# A nanobody against a cold shock domain

The target is a cold shock domain-containing protein from Bacillota, possibly one domain of a longer chain. Such domains are small β-barrels that typically bind single-stranded nucleic acids. The site lay mostly on β-strands, where aromatic and aliphatic side chains sat among charged ones.

Target sequence: MKGTVKWFSAKRGYGFLVDADGIDYFVHYSEIQSEGFKTLRNNMEVSFMVEEDEKGRSIAKCVVPISEETSEEE

Starting nanobody (VHH): QVQLQQSGGGLVQAGGSLRLSCAASGRTSSPAIVGWFRQAPGKEREFVGGIRRVLGTTTYADSVRGRFTISRDDAKATVYLQMNSLKPEDTAVYYCATDRRNRAYVDFEDLDIWGQGTQVTVSS

Predicted structure:
Amino acid sequence: MKGTVKWFSAKRGYGFLVDADGIDYFVHYSEIQSEGFKTLRNNMEVSFMVEEDEKGRSIAKCVVPISEETSEEE
Amino acid sequence: QVQLQQSGGGLVQAGGSLRLSCAASGRTSSPAIVGWFRQAPGKEREFVGGIRRVLGTTTYADSVRGRFTISRDDAKATVYLQMNSLKPEDTAVYYCATDRRNRAYVDFEDLDIWGQGTQVTVSS
Repeated sequence: MKGTVKWFSAKRGYGFLVDADGIDYFVHYSEIQSEGFKTLRNNMEVSFMVEEDEKGRSIAKCVVPISEETSEEE
Repeated sequence: QVQLQQSGGGLVQAGGSLRLSCAASGRTSSPAIVGWFRQAPGKEREFVGGIRRVLGTTTYADSVRGRFTISRDDAKATVYLQMNSLKPEDTAVYYCATDRRNRAYVDFEDLDIWGQGTQVTVSS
């Protein structure tokens, strides 16, 4: 799936994505597939998967940045 | 702001079937989560079942499992509750609900946008 980072807090270790349908997803830092520091910038384009958590909720997994251009905005 | 419009209720004899509809408007896409609830007079509102769009998963309360089925039509932004083998104890006002922020990770207990309600009455 493709989406855009709404915001991500490296301090808190989580953030949120939105897809083209306007669906909002929770992302934990451990799901970020990048070398080195695990963070995302606002408005960054990503690919991701969705899985059920223990309570049956839909959460983002395997989040990969797919754009080299950096979105401005914090 | 998303709005939910309900339809399809009414009076039916025990053993009969009804199909309820819950249509979303005010957004260009289907809701990420829709829950169905019911409330009989003098009783607390109870969860009936729900659907999550992204993985297509459905959940049902034990009291309706095997008799009720939830489905969706994404082109119409509509969720359906098919009620079969109806019993007098299914008599209630039925509500659909969704999440104002359209969050995939929200629990059914935290839904905050509600349809107007539709009466279902099952006679013996």

All structures and binding effects described here were predicted by computation, and none was measured. Numbering runs sequentially along each chain, and residues belong to the nanobody unless marked as the target's. Each mutant was built on the incumbent, the best design up to that point, and compared with it.

## CDR3 and its neighbours along the target's strands

R52K/N102K ranked far lower than the starting design. In CDR2, R52 had hydrogen-bonded to the backbone of target G56 and lain against target R57. In CDR3, N102 had touched target I23 and hydrogen-bonded to the backbone of target G22 and D24. Lysine copies neither a flat guanidinium nor a short amide, but the mutant had no reliable pose to show which loss mattered.

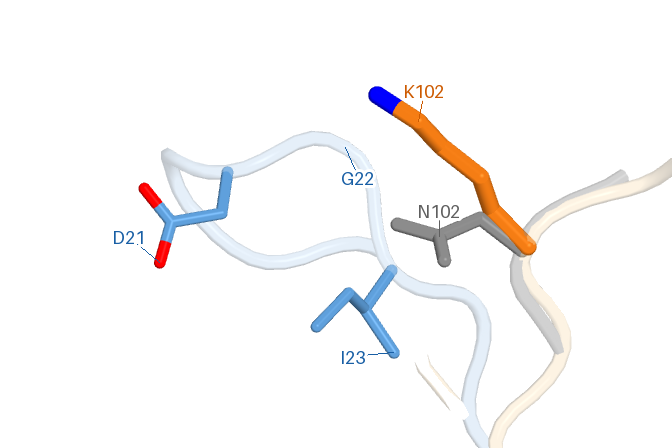
N102K near target D21, G22 and I23, with the old side chain gray, the new one orange and target residues blue, as in all close-ups. Here and below, any dashes link polar atoms that lie close in one sampled model; the text goes by what most predictions agree on, which may be fewer bonds.

Y105D was predicted to be advantageous and became the incumbent. The CDR3 tyrosine had rested against target F16, D24, Y25 and F26, whereas aspartate kept only F26. Meanwhile R103 gained contact with target F16. Removing the ring may have made room for that arginine, and the new negative charge may have suited nearby target R57.

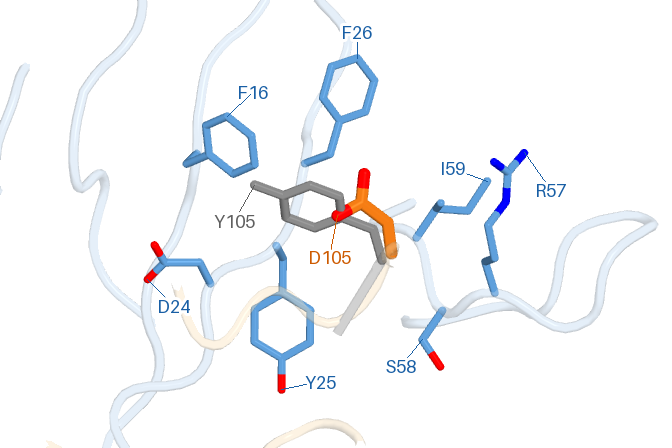
Y105D among target F16, D24, Y25, F26 and R57.

R52N/L55Y/N102L ranked much lower, and its placement was uncertain. It shortened R52, took the polar amide from N102, and put a phenol where CDR2's L55 had met target V50, E51 and E52. Lost hydrogen bonds were a plausible cause, though no mutation was isolated.

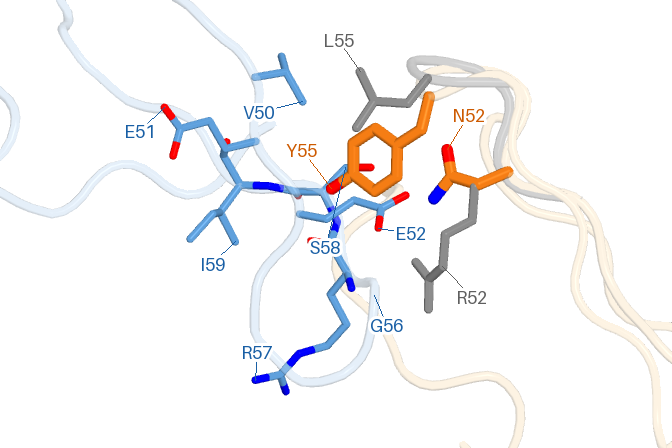
L55Y and R52N, overlaid on the incumbent's pose, near target V50, E52, G56 and R57.

S30N/D105Y was predicted to be severely damaging. In CDR1, position 30 traded its contact with target D21 for a graze of target I23. The restored tyrosine regained its old partners, while R103 lost target F16, suggesting that the two side chains competed for that ring.

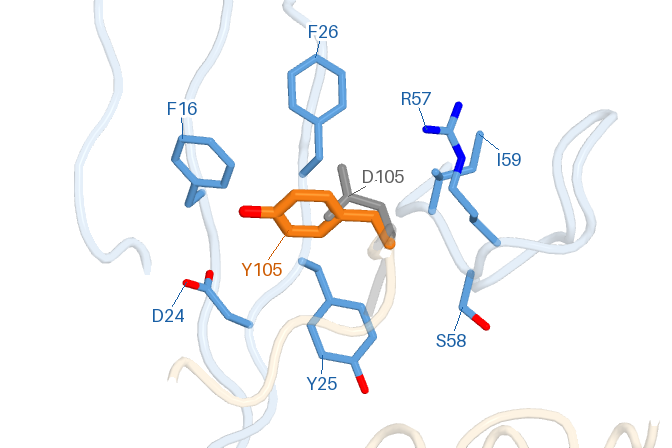
D105Y beside target F16, D24, Y25 and F26.

R103Y/V106Y also fell far below the incumbent. R103 had lain against target F16 and D24, an aromatic and acidic pairing well suited to arginine, while V106 had only brushed target R57. The new rings may have crowded CDR3, but no dependable pose emerged to confirm this.

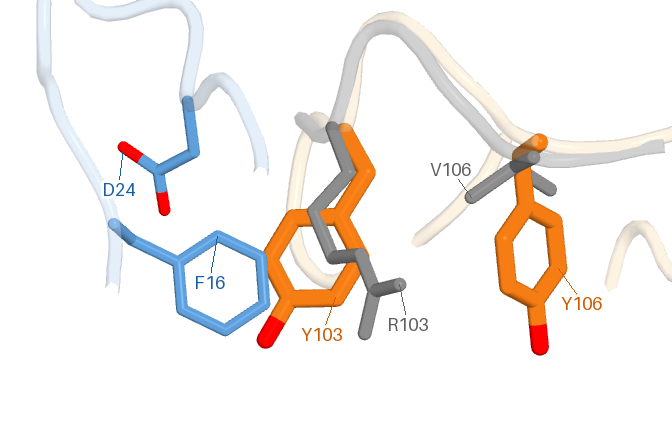
R103Y and V106Y with target F16 and D24.

## The CDR2 tip and the flanking loops

For L55W/T57R, the prediction was heavy damage. T57 had hydrogen-bonded to target E52, beside the patch covered by L55. Arginine might seem a natural partner for glutamate, yet enlarging both residues left the complex without a trustworthy arrangement, perhaps for lack of room.

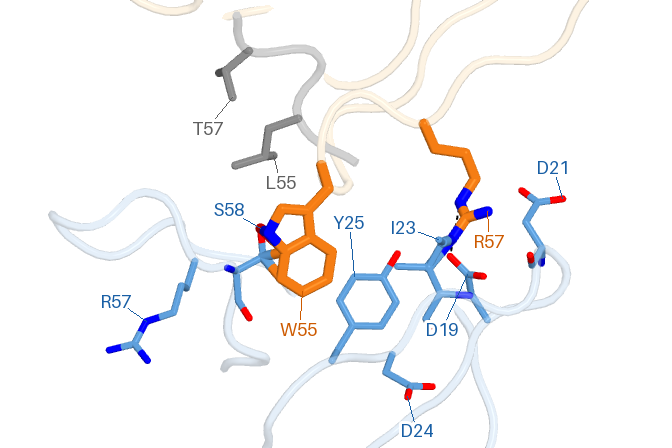
L55W and T57R with target residues including D21, I23, Y25 and R57.

S30H/N102Y ranked far lower. H30 left target D21 and only skimmed target I23. Y102 kept the backbone pairing with target D24 but lost both the bond to target G22 and the contact with target I23, so the ring seemed a poor substitute for the compact amide. T57 gained packing against target E52, evidently too little to compensate.

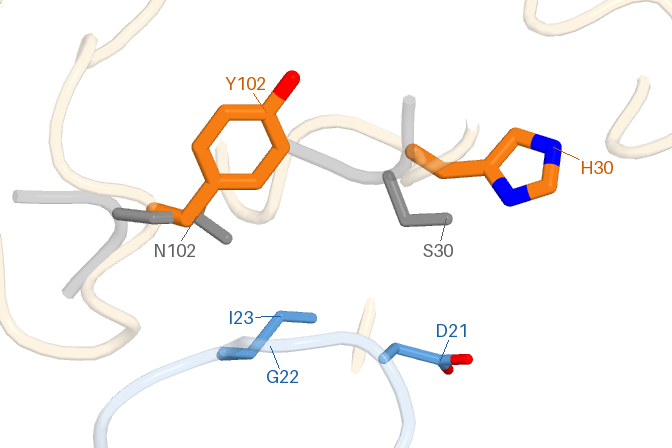
N102Y and S30H near target D21, G22 and I23.

V54L/L55Q/D107E was predicted to be strongly damaging. V54 had nestled among target M1, I23, Y25 and V50, and CDR3's D107 had formed a salt bridge with target R57. The mutations reshaped the CDR2 tip, made it more polar and lengthened the bridging acid. With the pose unresolved, their effects could not be separated.

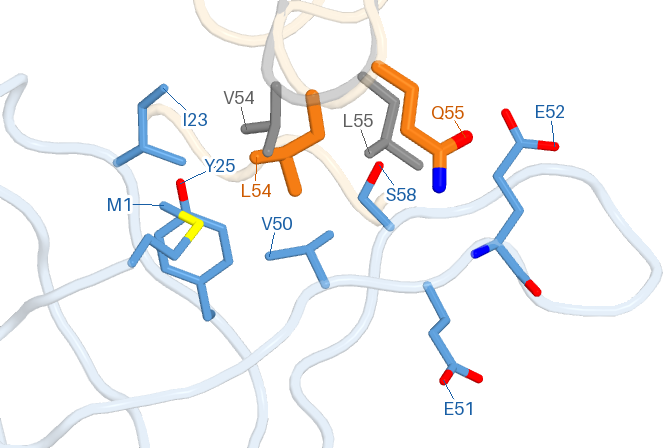
V54L and L55Q, overlaid on the incumbent's pose, near target M1, I23, Y25, V50 and E52.

R53G/R103N/D105S likewise ranked much lower and yielded no credible pose. Glycine removed the side chain with which CDR2's R53 had formed a salt bridge to target D21 and touched target I23. The other mutations shortened the residue lying on target F16 and neutralized the one beside target F26. Any of these could have contributed.

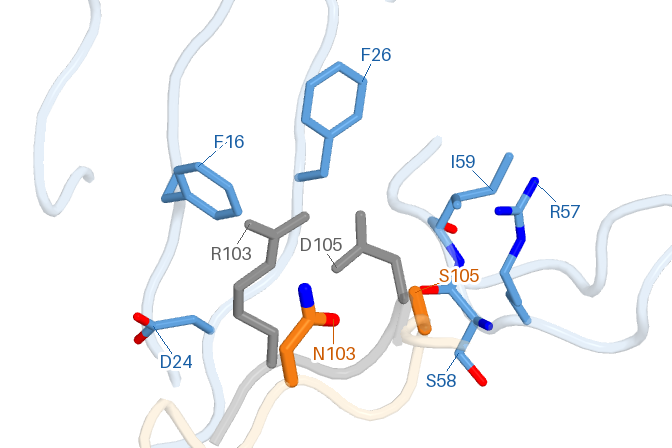
D105S and R103N, overlaid on the incumbent's pose, near target F16, D24, F26 and R57.

V54T alone was predicted to be highly damaging. Threonine, similar to valine in shape, kept target M1, Y25 and V50 and added a hydrogen bond to Y25, but lost target I23. Elsewhere, S29 gained a bond to the backbone of target D21, and R52 lost its packing against target G56. In this background, the new bonds apparently did not repay the lost packing.

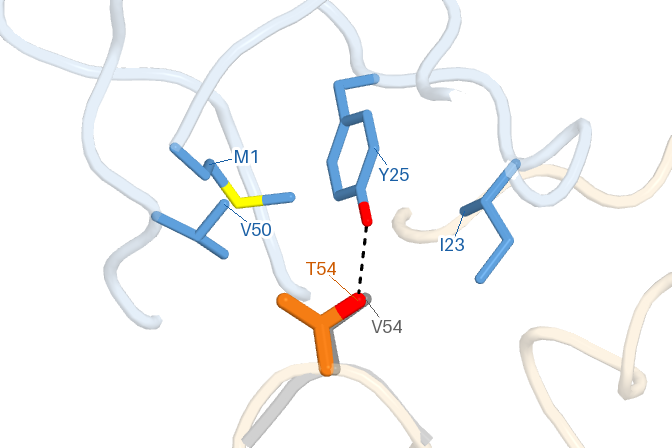
V54T among target M1, I23, Y25 and V50.

## Around the target's D21 to D24 segment

S30I/R53K/R101N ranked higher, and all three mutations were carried forward. K53 preserved the salt bridge to target D21 and the contact with target I23. I30 had no steady partner, and CDR3's N101 grazed target D24 just as arginine had. These contacts did not explain the gain, but they showed that lysine could fill the arginine's role at 53.

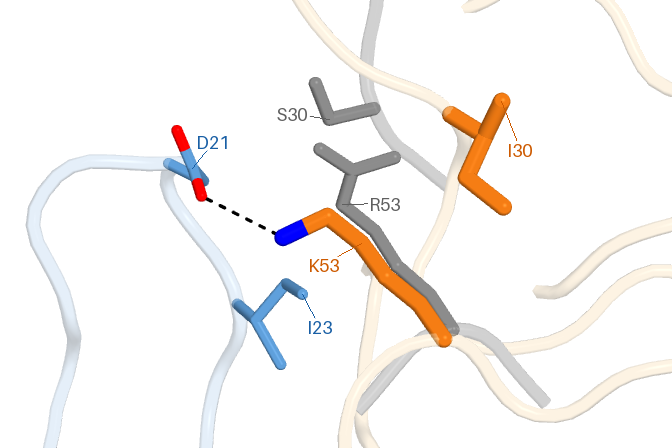
R53K and S30I near target D21 and I23.

N101E was predicted to be tolerated, ranking about level, so the incumbent stayed. Both side chains made only glancing contact with target D24, which probably explained why an added negative charge mattered so little.

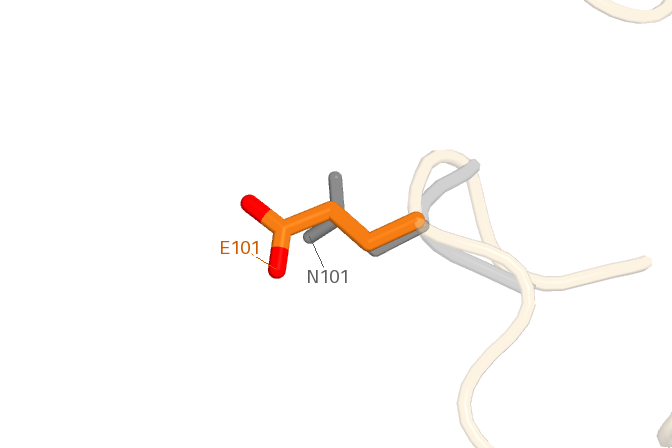
N101E, with no target residue close enough to be drawn.

A32V/R52F/V106Y dropped far down the ranking, with no well-defined pose. CDR1's small A32 had sat against target I23, and R52 had bonded to the backbone of target G56, which a phenylalanine side chain cannot do. That loss, or added bulk at 32 or 106, could have been responsible.

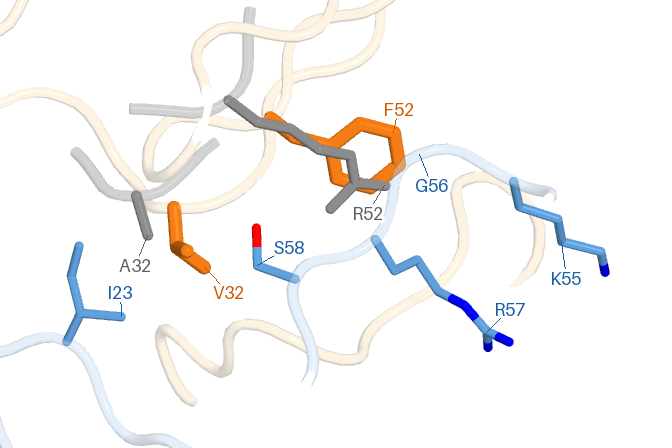
R52F and A32V near target I23, K55, G56 and R57.

N101D/D105Y ranked lower. Position 101 stayed at the fringe of target D24, while Y105 again spread over target F16, D24, Y25 and F26, and R103 again lost F16. Since an acid at 101 had been tolerated, the tyrosine was the likelier cause.

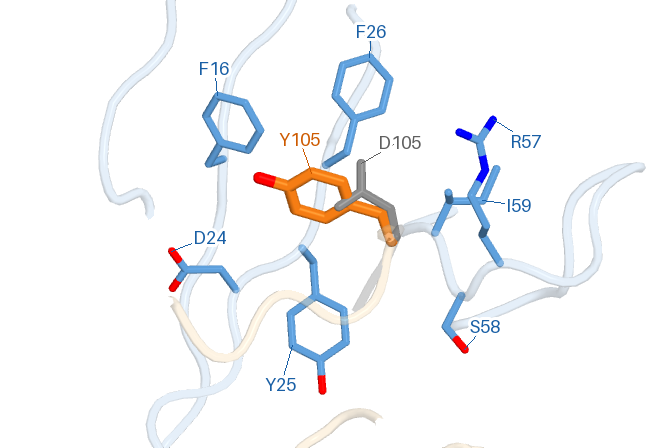
D105Y with target F16, D24, Y25 and F26.

N102T was predicted to be damaging. Threonine kept the hydrogen bonds to target G22 and D24 but no longer touched target I23, and V54 lost target M1. Asparagine therefore seemed to contribute fit as well as hydrogen bonding.

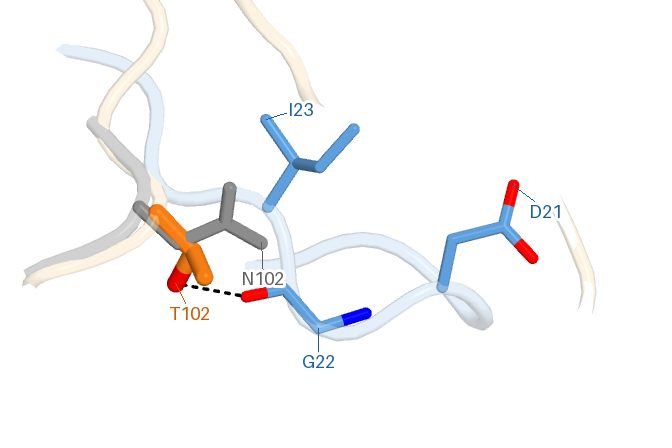
N102T beside target D21, G22 and I23.

## Either side of target Y25

V54I/D105Y ranked below the incumbent. Isoleucine touched target M1, Y25 and V50, as valine did in this background. With tyrosine back on its old partners, R103 lost target F16 once more, and A104 lost its packing against target S58. The recurring pattern pointed to Y105, although I54 was not tested alone.

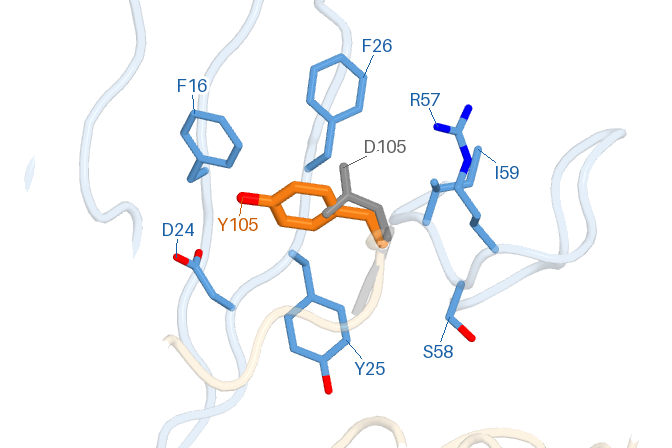
D105Y near target F16, Y25, F26 and S58.

V54T/L55F was predicted to be advantageous and became the incumbent. T54 hydrogen-bonded to target Y25 and stayed against Y25 and V50, giving up target M1. F55 covered target V50 and E52 but not E51. K53 gained packing against target D21, while D107 lost packing against target R57 but kept the salt bridge. V54T had ranked far lower alone, so its effect may have depended on context. Phenylalanine might have supplied compensating nonpolar surface, but positions 30, 53 and 101 had also changed since then.

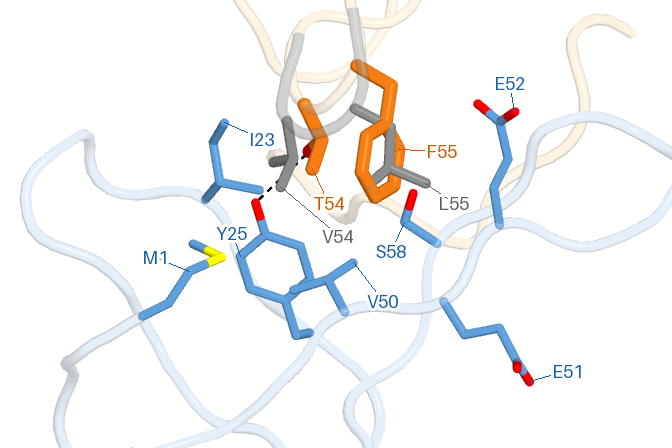
V54T and L55F near target Y25, V50, E51 and E52.

D105S ranked far lower. Both aspartate and serine only skirted target F16, F26, R57, S58 and I59, and the one contact lost was K53's packing against target D21. Local contacts did not explain so large a fall. Because neutral serine and tyrosine both ranked below aspartate, its charge probably mattered, perhaps through attraction to target R57.

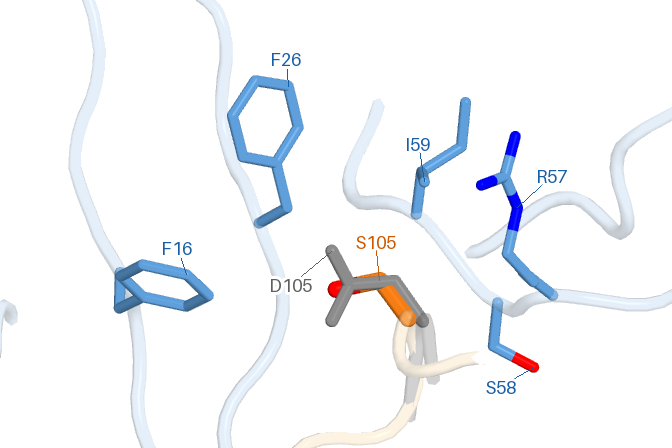
D105S near target F16, F26, R57, S58 and I59.

## The whole interface

The best design carried S30I/R53K/V54T/L55F/R101N/Y105D. It ranked far higher than the start, and its interface was confidently predicted.

Final nanobody: QVQLQQSGGGLVQAGGSLRLSCAASGRTSIPAIVGWFRQAPGKEREFVGGIRKTFGTTTYADSVRGRFTISRDDAKATVYLQMNSLKPEDTAVYYCATDRNNRADVDFEDLDIWGQGTQVTVSS

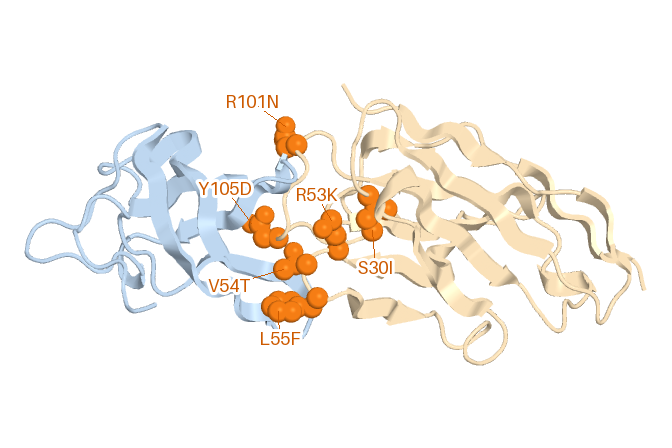
The final complex, with the target pale blue, the nanobody pale orange and side chains that differ from the start as orange spheres.

Against this target, the predictions favored a CDR3 that paired its backbone with target D24 and S58 through N102 and A104. Compact, polar asparagine suited 102, and R103 lay across target F16 and D24. A short acid suited 105 despite little direct contact, and D107 supplied a salt bridge to target R57.

In CDR2, they favored arginine at 52 for the backbone of target G56, a positive residue at 53 for target D21, and threonine at 57 for target E52. The tip did best with a small branched residue at 54 against target Y25 and a hydrophobic one at 55 over target V50, with T54 favored only alongside F55. In CDR1, small A32 met target I23, while peripheral position 101 in CDR3 allowed some variety.

The predictions argued against tyrosine or serine at 105 and against replacing N102. Mutants that altered R52 or R103, or placed tyrosine at 106 or tyrosine or tryptophan at 55, also ranked far lower, though each carried other mutations that could share the blame.